The target is the toxin YpjF from Escherichia coli.

Target sequence: MNTLPATISQAAKPCLSPVAVWQMLLTRLLEQHYGLTLNDTPFSDETVIKEHIDAGITLADAVNFLVEKYELVRIDHRGFSWQQQSPYISVVDILRARRSTGLLKTNVK

Starting minibinder sequence: SFRMRLRMKLMRILFPFVFSEFREKIREFERKKGREPSREDRRELYRDLWKKYSRIIDRILDELLQ

Folding the sequences together gives this model.
Amino acid sequence: MNTLPATISQAAKPCLSPVAVWQMLLTRLLEQHYGLTLNDTPFSDETVIKEHIDAGITLADAVNFLVEKYELVRIDHRGFSWQQQSPYISVVDILRARRSTGLLKTNVK
Amino acid sequence: SFRMRLRMKLMRILFPFVFSEFREKIREFERKKGREPSREDRRELYRDLWKKYSRIIDRILDELLQ
């Protein structure tokens, strides 16, 4: 045995569908920035997620539609003196969510 | 807030109608323009539908929560 056992050195990577990637990223973004669970939103329904993906609507646009229509307020800027006033998800927020969920290498936009 | 969460639940229930109409708007766009809608075209068509269905939801809630 001149290689490590597959279960030790090559833990199986999850085979994630685009829907599953959206579920993971939406869960993180909604909880961290707005204090919402996925079940609080229309995206609790996998079919809703699939329709957004099939329609070519980006993850950022999907979240920001929620922010706009339901006047969501960020919870993660509390206590800062900086004048961050935008309620919307930025590219930085998406990249951080990808990092924290282990999805930096996915092509989900 | 309770009303915000209820609005979101109702929108989830209505999304099959939203996306059925969205697909029709896409087909109509393609027929009229002779091209596929761009990302911005899709965004605007979708935004208009969400606005429409949000107004329907608000009317329903106004009736039910009198």

All structures and mutation effects are computed from a model of the interface rather than measured.

The binder carrying tryptophan 50 to methionine and lysine 51 to arginine is predicted to far outperform its parent, the starting design, in binding YpjF. On the binder's second helix, Trp50 lies against target Phe65, Leu66, Lys69 and Tyr70, whereas Met50 makes no lasting contact. Lys51 grazes target Lys69, and Arg51 puts a like charge near it. These contacts do not explain the gain, though losing the bulky ring may let the binder settle differently, as its Phe19 now reaches target Ala55. This mutant becomes the parent.

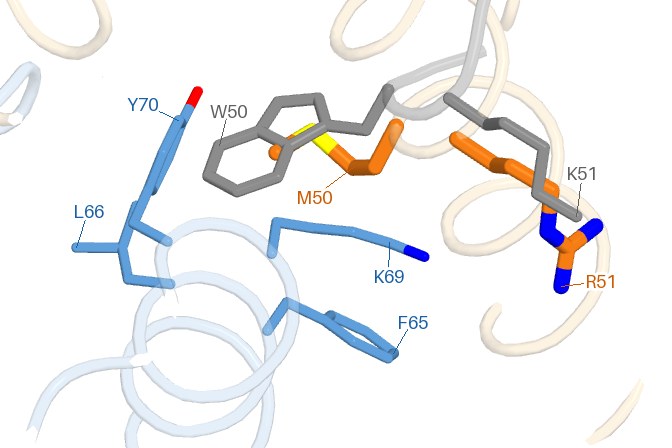
Tryptophan 50 to methionine and lysine 51 to arginine, with old side chains gray, new ones orange, and target Phe65, Leu66, Lys69 and Tyr70 blue. Here and below, any dashes link polar atoms that lie close in one sampled model; only those that persist from model to model count as bonds in the text.

Note on isoleucine 26 to tyrosine with arginine 47 to phenylalanine: predicted binding stays about level. Position 26, on the first helix, has no stable target contact with either side chain. On the second helix, Phe47 gives up the arginine's salt bridge to target Glu68 and rests against target Asp61 and Phe65, so the new packing may offset the lost charge pair. The parent is kept.

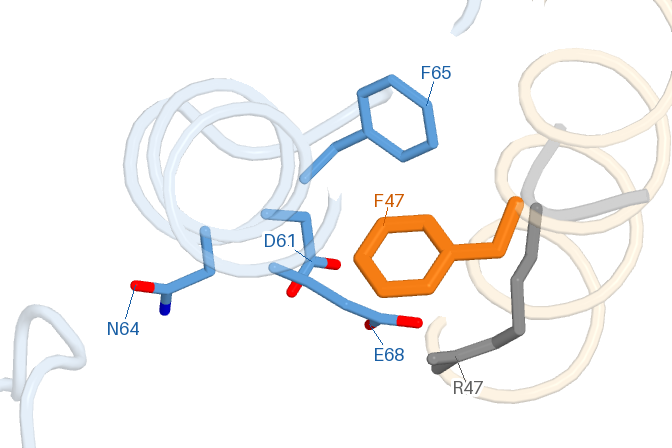
Arginine 47 to phenylalanine, beside target Asp61, Asn64, Phe65 and Glu68.

With methionine 4 to phenylalanine and phenylalanine 19 to histidine, modelled affinity appears far lower than the parent's. In the parent's first helix, Met4 contacts target Tyr70 and Leu72, and Phe19 covers target Glu51, His52 and Ala55. The mutant cannot be placed reliably on the target, so its contacts are unknown. A rigid ring at 4, a more polar ring at 19, or both could be responsible. Neither is retained.

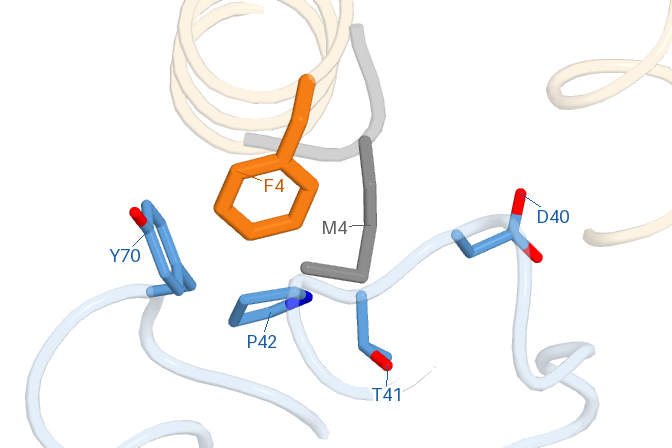
Methionine 4 to phenylalanine, with the parent overlaid on the mutant's pose, near target Asp40, Thr41, Pro42 and Tyr70.

After phenylalanine 15 to methionine and phenylalanine 22 to leucine, both on the first helix, the binder is expected to bind much as before. Met15 meets target Pro42, Val48 and His52 just as the ring does, suggesting that a flexible hydrophobic chain can serve this patch. Leu22 only skims target Ala55 and Ile57, where Phe22 sits against Ala55. The parent stays.

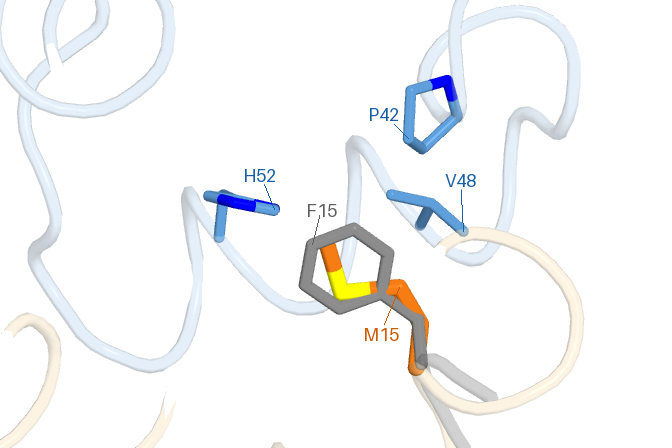
Phenylalanine 15 to methionine, with target Pro42, Val48 and His52.

Introducing arginine 7 to serine and serine 54 to aspartate increases predicted affinity. On the first helix, Ser7 trades the arginine's hydrogen bond to the backbone of target Lys69 for one to target Tyr70. On the second, Ser54 hardly reaches the target, while Asp54 lies against target Phe65 and forms a salt bridge with target Lys69. Both mutations make the binder less positive near that lysine, which may help, but their effects are not separated. Both pass into the new parent.

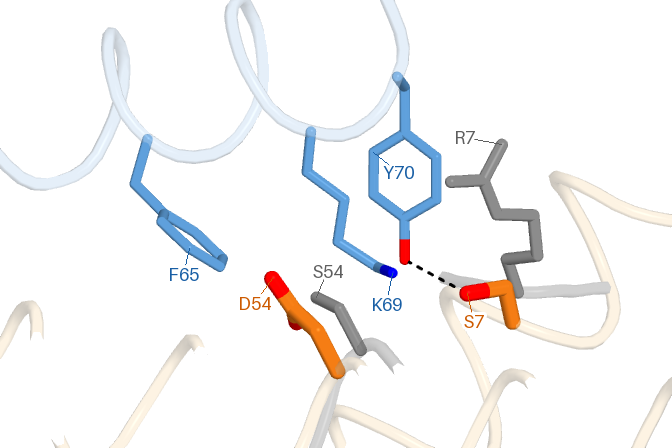
Arginine 7 to serine and serine 54 to aspartate, around target Phe65, Lys69 and Tyr70.

Against the parent, the mutant with methionine 11 to tryptophan and lysine 25 to tryptophan loses slightly on predicted affinity. Both sites are on the first helix, and position 25 makes no steady contact before or after. Met11 touches target Pro42, Phe65 and Lys69; Trp11 drops the lysine contact and hydrogen-bonds to target Tyr70. Binder Met8 and Phe22 each lose some packing, so the added bulk may disturb the fit. The mutant is set aside.

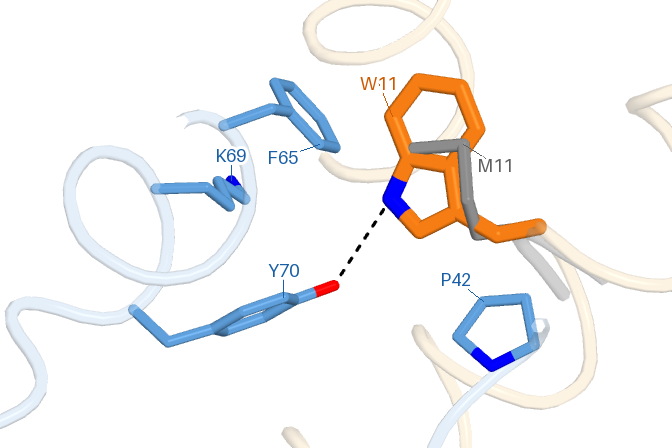
Methionine 11 to tryptophan, among target Pro42, Phe65, Lys69 and Tyr70.

The binder carrying methionine 11 to tryptophan and arginine 42 to tyrosine is predicted to bind far less well than the parent. Trp11 makes the same contacts as in the previous mutant, which points to position 42, on the second helix, as the likelier source of the larger drop. Arg42 hydrogen-bonds to the backbone of target Ala55, whereas Tyr42 merely leans on that residue. The salt bridge from binder Arg23 to target Glu51 also disappears. The parent is unchanged.

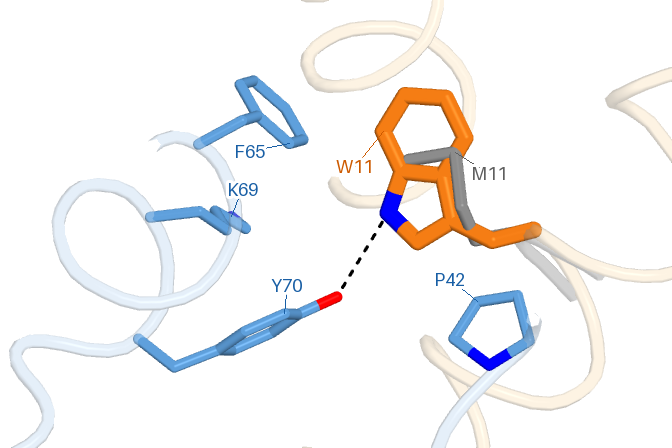
Methionine 11 to tryptophan in this mutant, with target Pro42, Phe65, Lys69 and Tyr70.

Note on phenylalanine 15 to methionine with serine 20 to glutamate: computed binding holds roughly steady. Met15 stays on target Val48 and His52, although this time it misses Pro42. Position 20, further along the first helix, engages the target as neither serine nor glutamate, which may be why the added charge is tolerated. Neither mutation is carried forward.

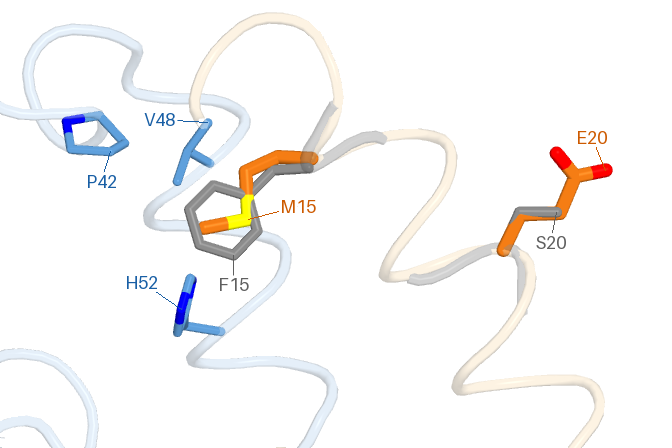
Phenylalanine 15 to methionine and serine 20 to glutamate, with target Pro42, Val48 and His52.

With arginine 12 to tyrosine and arginine 39 to histidine, predicted affinity seems about the same as the parent's. On the first helix, Tyr12 preserves the arginine's packing against target Pro42 and Asp45, and adds contact with target Val48 and a hydrogen bond to Asp45. On the second, His39 rests on target Thr58 as Arg39 does. The added contacts bring the pair no net benefit, and the parent remains.

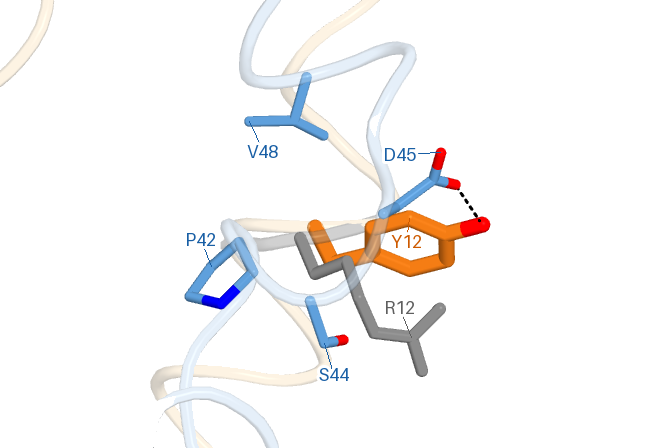
Arginine 12 to tyrosine, near target Pro42, Ser44, Asp45 and Val48.

After phenylalanine 15 to tyrosine and phenylalanine 22 to valine, the binder is predicted to bind about as tightly as before. Tyr15 covers target Pro42, Val48 and His52 like the parent's ring, so there appears to be room for a hydroxyl. The short Val22 loses target Ile57 and only brushes Ala55, suggesting that little depends on a large side chain there. The parent is kept.

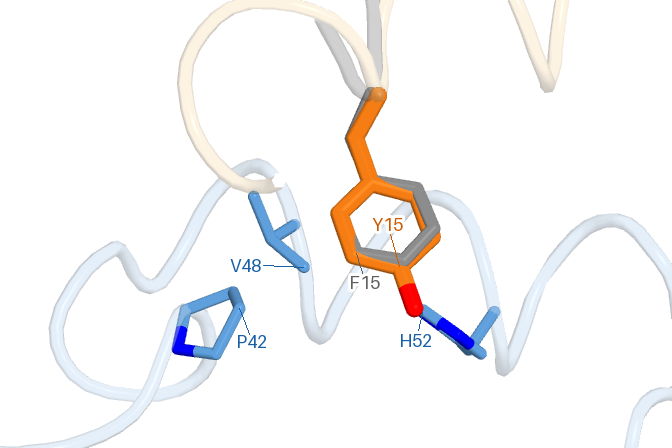
Phenylalanine 15 to tyrosine, beside target Pro42, Val48 and His52.

Introducing arginine 12 to tryptophan and arginine 42 to histidine greatly decreases modelled affinity. Trp12 lies on target Pro42 and Asp45 and hydrogen-bonds to the latter, much like the tolerated Tyr12. His42 makes only glancing contact with target Ala55 and Ile57, and the backbone hydrogen bond to Ala55 is gone. Both replacements of Arg42 accompany a large loss, so its long reach to that backbone probably matters, though neither is tested alone. Both mutations are dropped.

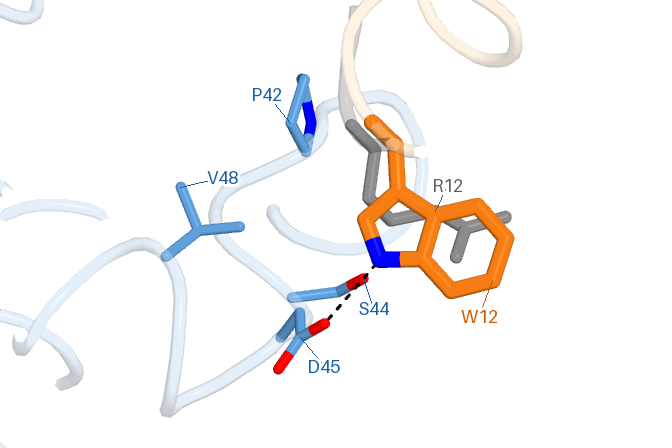
Arginine 12 to tryptophan, near target Pro42, Ser44, Asp45 and Val48.

Against the parent, the mutant with phenylalanine 22 to isoleucine and aspartate 58 to tryptophan roughly ties on predicted affinity. Ile22 keeps only a light touch on target Ala55 and Ile57. On the second helix, Trp58 forfeits the aspartate's salt bridge to target Lys69 and just grazes that lysine and neighboring Tyr70. New packing of binder Tyr46 against target Ala62 and Phe65 may compensate. The parent stays.

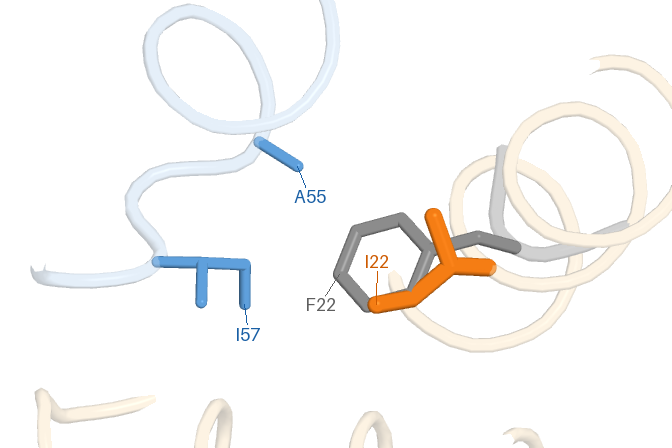
Phenylalanine 22 to isoleucine, with target Ala55 and Ile57.

The binder carrying phenylalanine 22 to isoleucine and arginine 43 to asparagine about matches the parent in computed binding. Ile22 again scarcely reaches target Ala55 and Ile57. Asn43, on the second helix, still contacts target Asp61 but lacks the charge for the arginine's salt bridge. Binder Arg39 now pairs with that aspartate, possibly covering the loss. Neither mutation is retained.

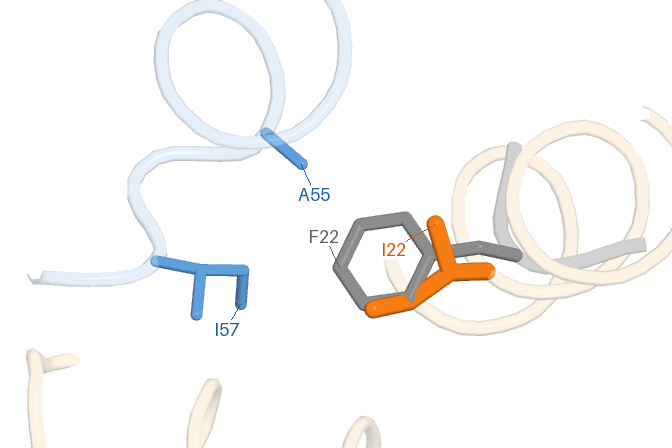
Phenylalanine 22 to isoleucine in this mutant, beside target Ala55 and Ile57.

Note on arginine 47 to phenylalanine with aspartate 54 to serine: predicted binding goes up slightly. In this parent Arg47 has no stable target contact, so Phe47 gains packing on target Asp61 and Phe65 without sacrificing a salt bridge, as it had to earlier. Ser54 replaces the aspartate's salt bridge to target Lys69 with a hydrogen bond and no longer lies on Phe65. The new ring is a plausible contributor, but the mutations are not separated. This mutant becomes the parent.

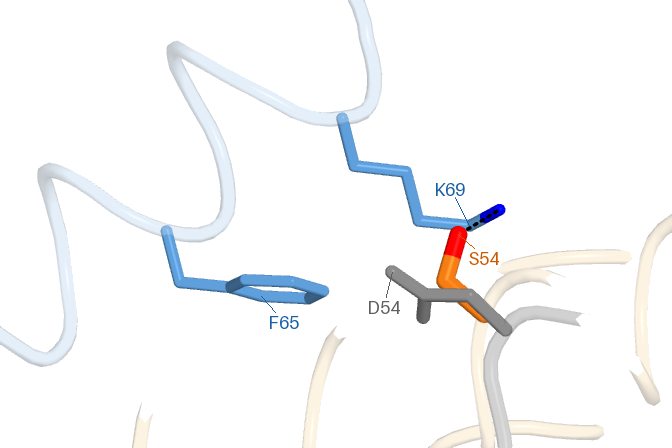
Aspartate 54 to serine, with target Phe65 and Lys69.

With phenylalanine 19 to leucine and tyrosine 46 to serine, modelled affinity looks far lower than the parent's. Leu19 keeps target Glu51 but loses His52 and Ala55. On the second helix, Tyr46 hydrogen-bonds to target His52 and fits against His52, Ile57 and Ala62, whereas Ser46 reaches only Ile57. Both helices thus lose an aromatic contact with the same histidine, a likely reason for the drop. The parent is kept.

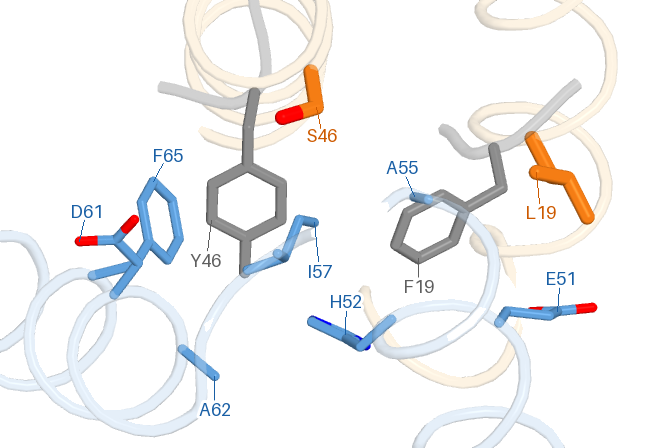
Phenylalanine 19 to leucine and tyrosine 46 to serine, with target Glu51, His52, Ala55, Ile57 and Ala62 among the residues drawn.

After serine 7 to glutamine and tyrosine 46 to isoleucine, the binder is expected to bind far more loosely. Gln7 stays against target Tyr70 but loses the hydrogen bond. Ile46, like Ser46, contacts only target Ile57, so a hydrophobic side chain alone apparently cannot replace the tyrosine's ring and hydroxyl. The two mutants together implicate Tyr46, although Gln7 may share the cost here. Neither mutation goes forward.

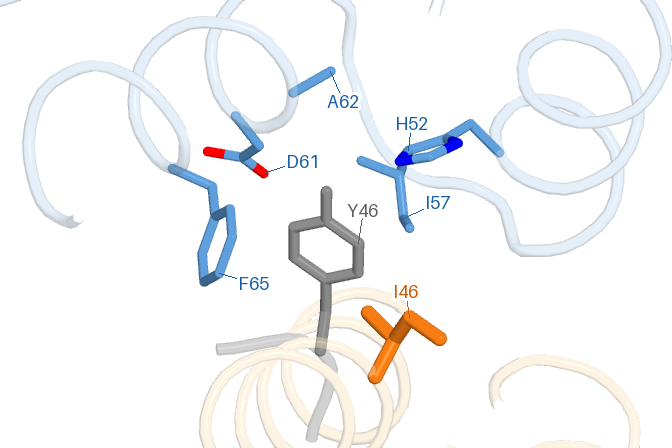
Tyrosine 46 to isoleucine, among target His52, Ile57, Asp61, Ala62 and Phe65.

Introducing arginine 51 to lysine and serine 54 to aspartate decreases predicted affinity. In this parent Arg51 forms a salt bridge with target Glu68; Lys51 lacks it despite having the same charge, and only brushes target Phe65. Asp54 swaps the serine's hydrogen bond for a salt bridge to target Lys69. Losing arginine's reach may explain the decline, but Asp54, seen now in both a gain and a loss, could contribute. The parent stands.

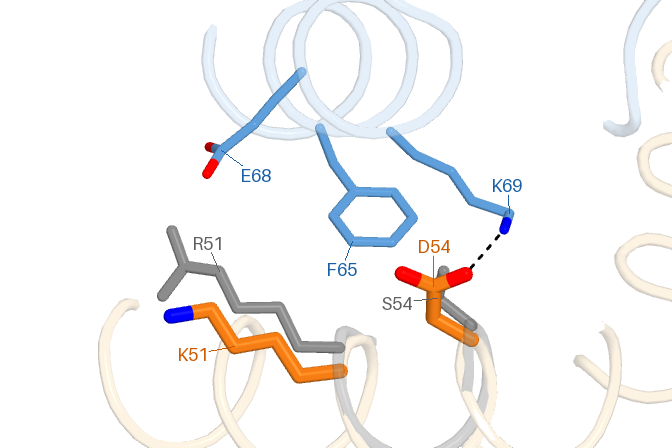
Arginine 51 to lysine and serine 54 to aspartate, near target Phe65, Glu68 and Lys69.

The best design overall carries arginine 7 to serine, arginine 47 to phenylalanine, tryptophan 50 to methionine and lysine 51 to arginine. It is predicted to bind far better than the start, with a confidently modelled interface.

Final sequence: SFRMRLSMKLMRILFPFVFSEFREKIREFERKKGREPSREDRRELYFDLMRKYSRIIDRILDELLQ

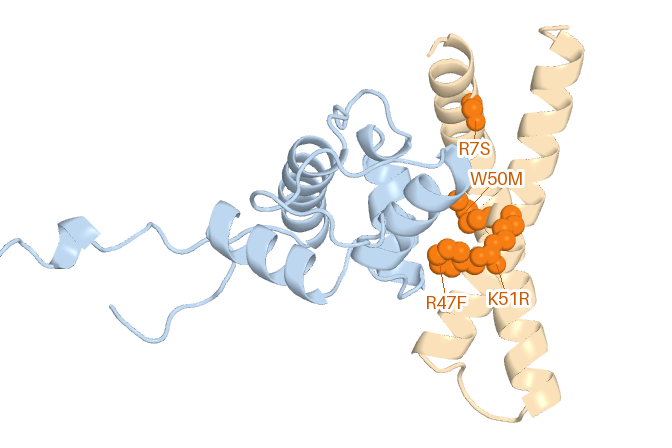
The final complex, with the target pale blue, the binder pale orange and side chains that differ from the start as orange spheres.

The predictions favor a binder that surrounds target His52, Ala55 and Ile57 with tyrosine at 46 to pack and hydrogen-bond, arginine at 42 to reach the backbone, and phenylalanine at 19. Every mutant that replaces one of these fares far worse, though always alongside another mutation. Binder Met4, Met8 and Met11 add flexible hydrophobic packing across the surface formed by target Pro42, Phe65 and Tyr70, while position 15 accepts phenylalanine, tyrosine or methionine.

Along target Phe65 to Tyr70, the favored combination is an aromatic ring at 47, methionine rather than tryptophan at 50, arginine at 51 to pair with target Glu68, and small hydrogen-bonding serines at 7 and 54. Position 22 tolerates smaller hydrophobic residues, and the replacements tried at 39, 43 and 58 come with little change. The predictions argue mainly against shrinking the rings at 19 and 46 or giving up Arg42's backbone hydrogen bond, and more tentatively against bulky aromatics at 4 and 11.